The target is a cyclic nucleotide-binding domain-containing protein from Myxococcia.

Target sequence: MSAALLKQSVLFKDFSPVGLNILSRIARGRLLLAGNALFAEGAPSEALYLVVEGRLGLTMAGQDGREVAVGSLGPGEHLGQMALLGDGAPVAHLCSAIAESDSKVLEIPAADFRALMKQKPQACMKLLLAVSQDFGQKLASSGDLLKFMVGRTLSR

Starting binder: SKEKAEARAEIVQLVADGKIDEAEKKMMASFGDDDEEMHKLLEQLIKMLRKIGAKALRLQFKADIIKEMRELGGDKITADDIRAELSKV

None of these binders has been made or tested, so every structure and binding effect is a prediction.

Q: Does the Q13L, D33E, G53F variant show enhanced predicted affinity over the starting baseline?

A: No, diminished. Binder position 13 stays off the interface. E33, in a loop, loses the hydrogen bond D33 makes to the target's Q122 backbone. Where glycine only grazes the target, F53 presses against its M82, S132 and F135. Either the lost bond or the added bulk could be responsible.

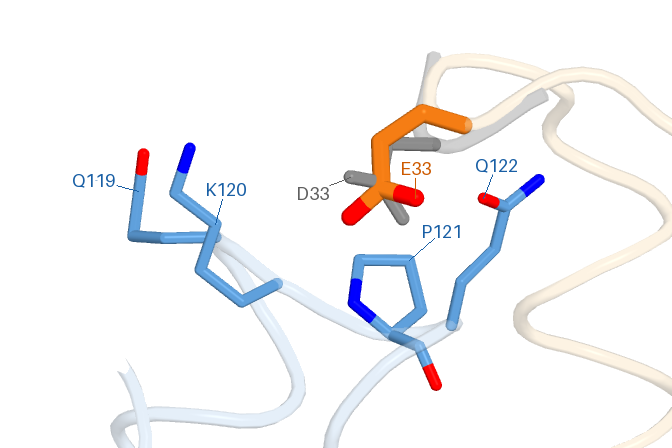
D33E beside target Q119, K120, P121 and Q122, with the old side chain gray, the new one orange and the target blue. In every panel, a dashed line is a polar contact in that particular model; the discussion ignores those that don't recur across predictions.

Q: Should F31D with E68M be considered a downgrade?

A: Yes, a large predicted downgrade. In the baseline, F31's backbone hydrogen-bonds to target Q122, and E68 rests on target A69. The variant cannot be placed reliably, so its contacts offer no explanation.

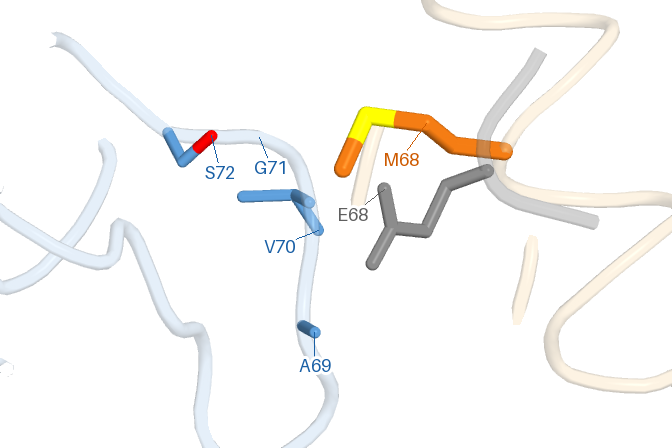
E68M, overlaid on the baseline pose, near target A69, V70, G71 and S72.

Q: Do Q13R and I46V make the binder bind better?

A: No, predicted binding stays about the same, and the baseline stands. Position 13 again makes no lasting contact. In the binder's third helix, the shorter V46 keeps target L85 but gives up M117 and L128, apparently at little cost.

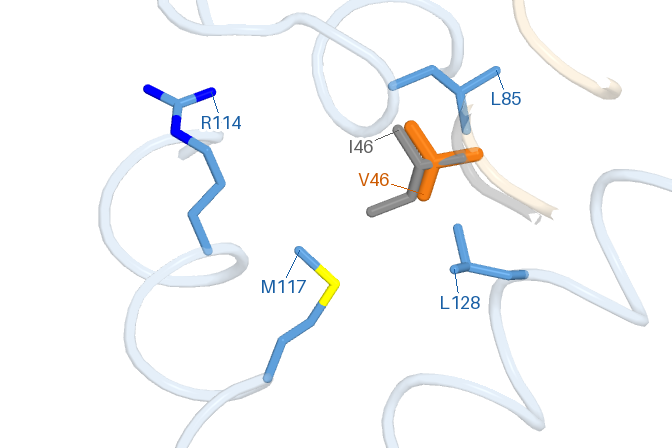
I46V among target L85, R114, M117 and L128.

Q: Will the target be bound less tightly after E24A, I46L and L59F?

A: Yes, less tightly in the prediction. L46 keeps isoleucine's partners and F59 leans on target L139, but A24, in the second helix, loses the salt bridge to target K126. The pose also moves, bringing binder D21 near the like-charged target D14. Poorer charge pairing is a plausible cause.

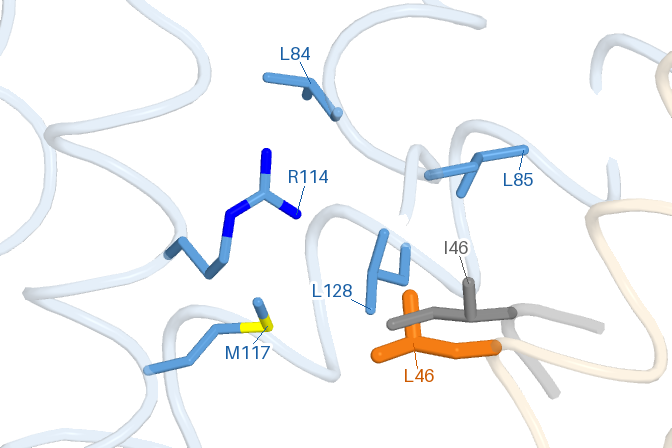
I46L among target L84, L85, R114, M117 and L128.

Q: Do R50L, G53H and F61M make this a weaker binder?

A: Yes, it is predicted to be far weaker. L50 cannot make arginine's hydrogen bond to the target's L85 backbone. H53 puts a polar ring against target M82, L85, S132 and F135, and M61 loses phenylalanine's hold on target M60 and V70. The pose shifts, and all three may contribute.

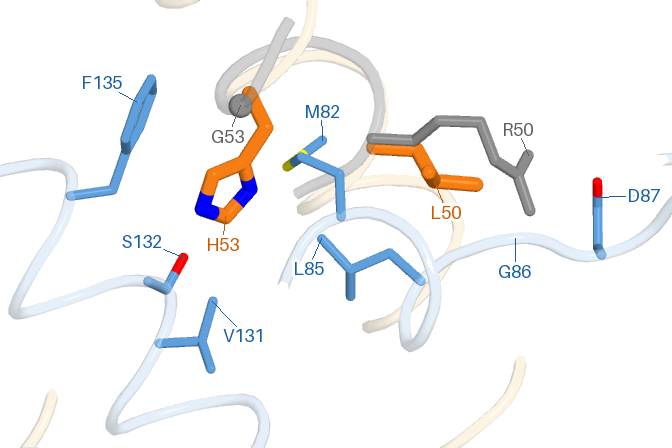
R50L and G53H near target M82, L85, D87, S132 and F135.

Q: Does the M28E, A56E variant show enhanced affinity?

A: No, predicted affinity is diminished. E28 only brushes target Q122, which methionine lies against. E56 keeps alanine's neighbors, target F135 and L139, but sets a charge against these oily side chains, which probably suits them poorly. The binder also shifts position.

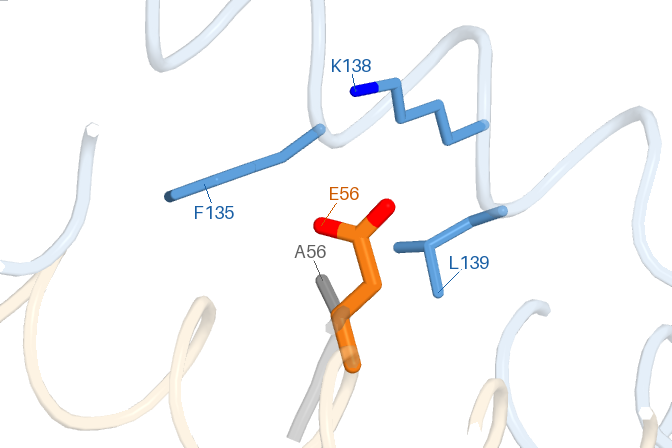
A56E beside target F135, K138 and L139.

Q: Is L57K with E68F a downgrade from the baseline?

A: Yes, a large predicted downgrade. L57 nestles against target Q81, M82 and F135, whereas lysine finds no stable partner. F68 extends its contact from target A69 to V70 and G71 in an altered pose, but this probably cannot make up for the lost hydrophobic anchor.

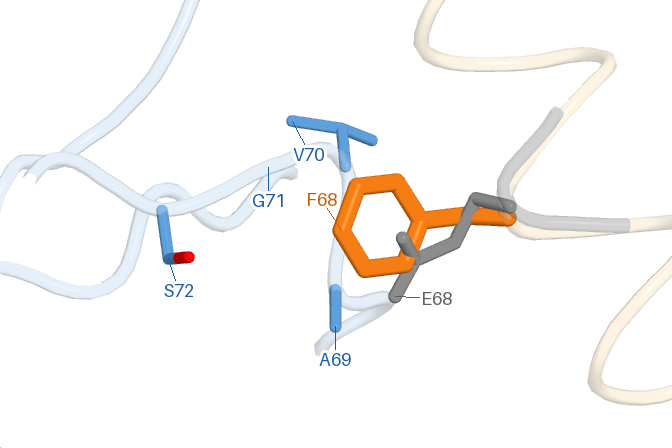
E68F along target A69, V70, G71 and S72.

Q: Do A63L and I77V improve binding?

A: Yes, predicted binding goes up, and this variant becomes the baseline. Alanine 63 makes no lasting contact, while leucine reaches S142, L145 and L146 on a target helix. Loop residue 77 remains marginal. The pose adjusts, and binder G32 replaces F31 and D33 in hydrogen-bonding to target Q122. The newly covered hydrophobic surface is the likeliest benefit.

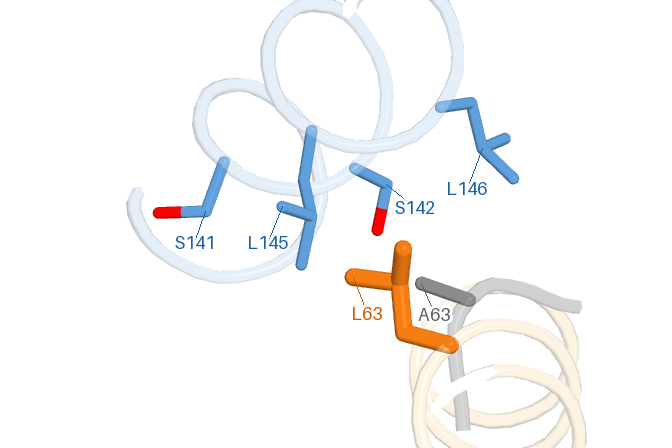
A63L beside target S141, S142, L145 and L146.

Q: Will the target be held less tightly after R8K and I52L?

A: No, it is predicted to be held more tightly, and both substitutions are carried forward. Binder position 8 stays off the interface. I52 has no consistent contact in the baseline pose, but L52 meets target F135 and L139. Leucine branches farther from the backbone, which may fit this nonpolar patch better.

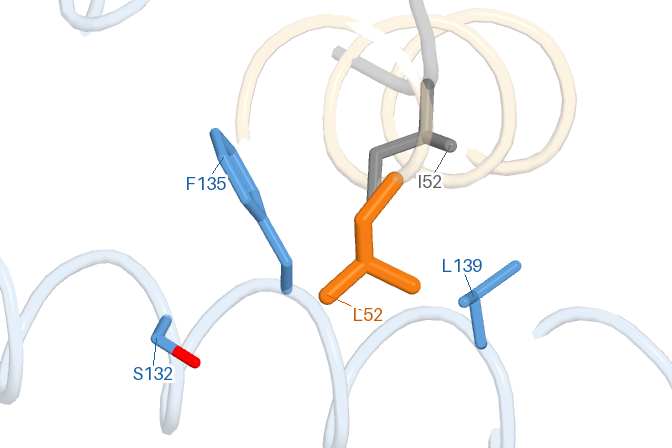
I52L near target S132, F135 and L139.

Q: Do L42V, K67Y and E85K weaken the binder?

A: Yes, it is predicted to be weaker. L42 touches target M117, P121, C124, M125 and L128, while valine reaches only the two methionines. Y67 loses lysine's faint contacts, and K85 gains a hydrogen bond to the target's A61 backbone. An underfilled pocket at 42 may outweigh that gain.

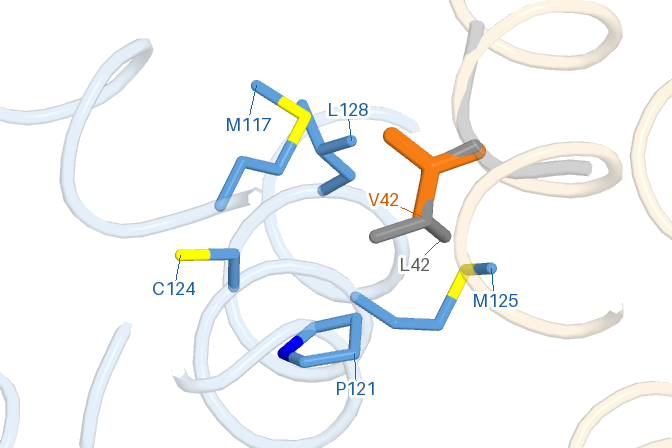
L42V among target M117, P121, C124, M125 and L128.

Q: Does the K55R, R70E variant show enhanced affinity?

A: No, predicted affinity is comparable, and neither is kept. E70 removes a positive charge near target R152 but loosens contact with M149, and R55 only skims target L139, which lysine rests on. Relieved repulsion and lost packing may cancel.

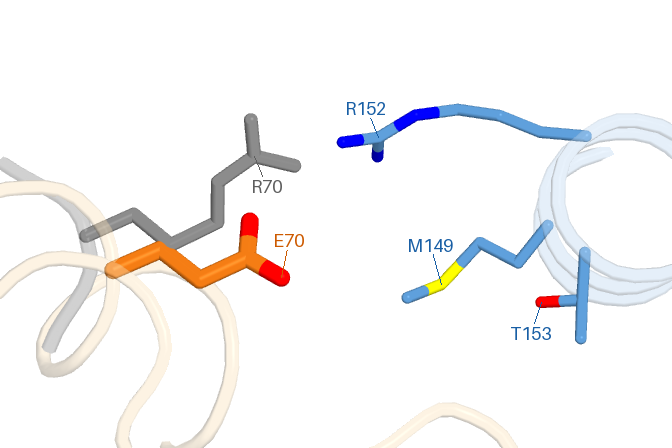
R70E near target M149, R152 and T153.

Q: Should K62Q, D64Q and R70L together count as a downgrade?

A: No, they are a predicted upgrade and join the baseline. Q62 now grazes target M60, and Q64 settles onto V70 in a target strand. L70 touches target M149 and T153 only lightly but removes the like charge near R152. Binder F61 and I65 also gain contacts with target L58 and M60, respectively. Shedding charges beside nonpolar surface may help, though no single substitution can be credited.

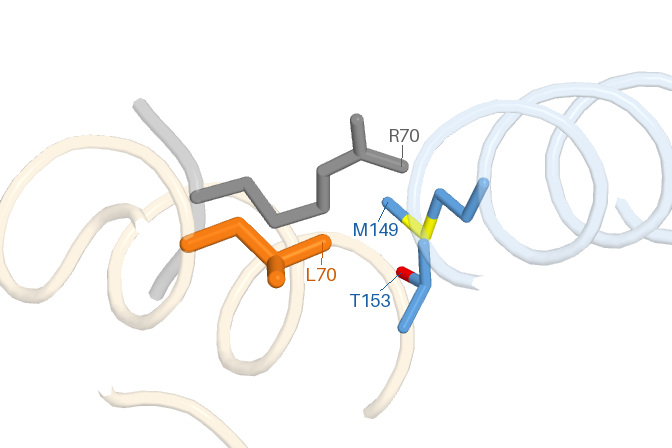
R70L near target M149 and T153, with the earlier binder overlaid on the variant's pose.

Q: Do G53F, K67W and L70Y make the binder bind better?

A: No, it is predicted to bind far worse. Neither W67 nor Y70 keeps its predecessor's contact with target M149. F53 wedges against target M82, L85, S132 and F135, while binder E24 and M28 lose target M125. Every variant with a ring at 53 has fared worse, suggesting limited room, though each carries other changes.

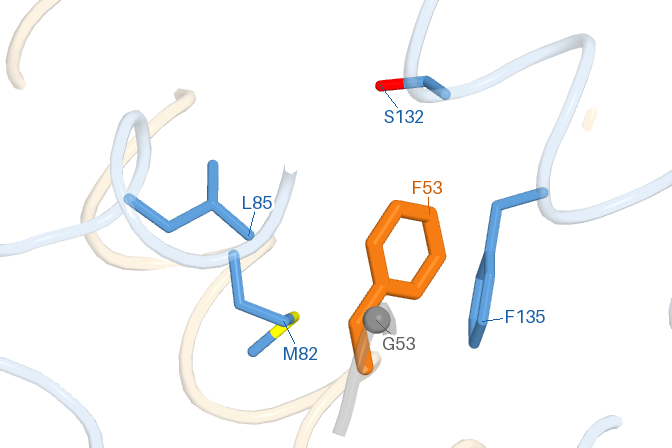
G53F among target M82, L85, S132 and F135.

Q: Will the target be bound less tightly after I46L and R50K?

A: Yes, less tightly in the prediction. L46 loses touch with target R114. K50 forms a salt bridge with target D87 and meets V91, but forfeits the hydrogen bond to the L85 backbone. Leucine at 50 loses that bond too, so arginine's long, hydrogen-bonding side chain may be hard to replace.

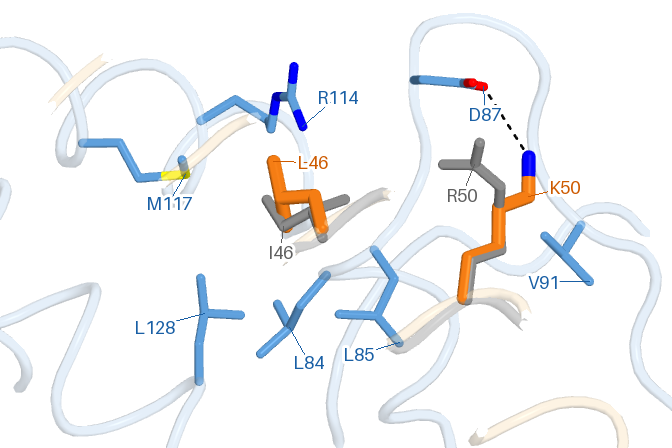
I46L and R50K near target L85, D87, V91, R114, M117 and L128.

Q: Do L49V and A56V make this a weaker binder?

A: Yes, far weaker as modelled. V49 trades target L128 for F135, and the bulkier V56 adds target K138. The binder's second helix loses contacts with target M125 and L129. Valine favors helices less than leucine or alanine does, and these two may also disturb how the third helix sits.

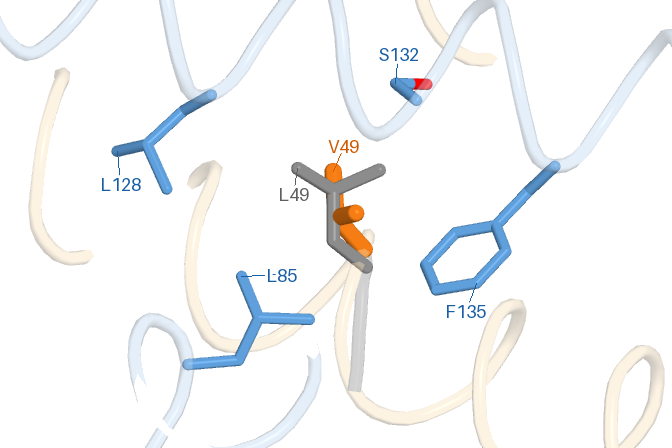
L49V among target L85, L128, S132 and F135.

Q: Does the L63W, L70Q variant show enhanced affinity?

A: No, predicted affinity is greatly diminished. W63 keeps target L145 and reaches M149 but loses S142 and L146, suggesting that the ring is too large for leucine's site. Q70, like leucine, only brushes target M149. Contacts from the binder's second helix thin out again.

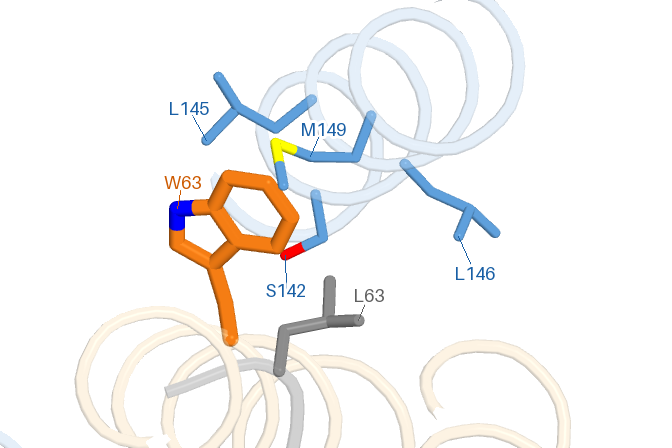
L63W beside target S142, L145, L146 and M149.

The best design carries R8K, I52L, K62Q, A63L, D64Q, R70L and I77V. It is predicted to bind far better than the starting binder, with a confidently modelled interface.

Final binder: SKEKAEAKAEIVQLVADGKIDEAEKKMMASFGDDDEEMHKLLEQLIKMLRKLGAKALRLQFQLQIIKEMLELGGDKVTADDIRAELSKV

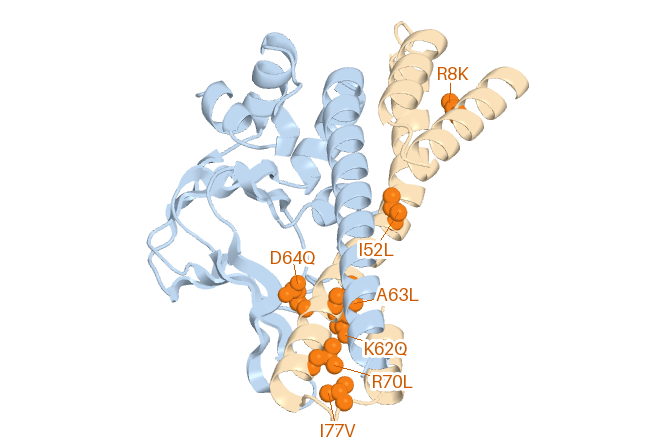
The final complex, with the target pale blue, the binder pale orange and the substituted side chains as orange spheres.

For this target, the predictions favor a long binder helix lined with hydrophobic side chains of well-matched size. Leucine suits binder positions 42 and 49, which share target L128, positions 52 and 57, around target F135, and position 63, against target L145 and L146. Binder F61 covers target M60 and V70, with neutral Q64 alongside, while 46 accepts isoleucine or valine. The favored polar anchors are binder E24, paired with target K126, and binder R50, bonded to the target's L85 backbone.

The predictions also favor keeping glycine at binder position 53 and alanine at 56. They disfavor charges at 56 and 57, valine at 42 and 49, and large rings at 63, 67 and 70. Because the substitutions all come in groups, each of these preferences is an inference.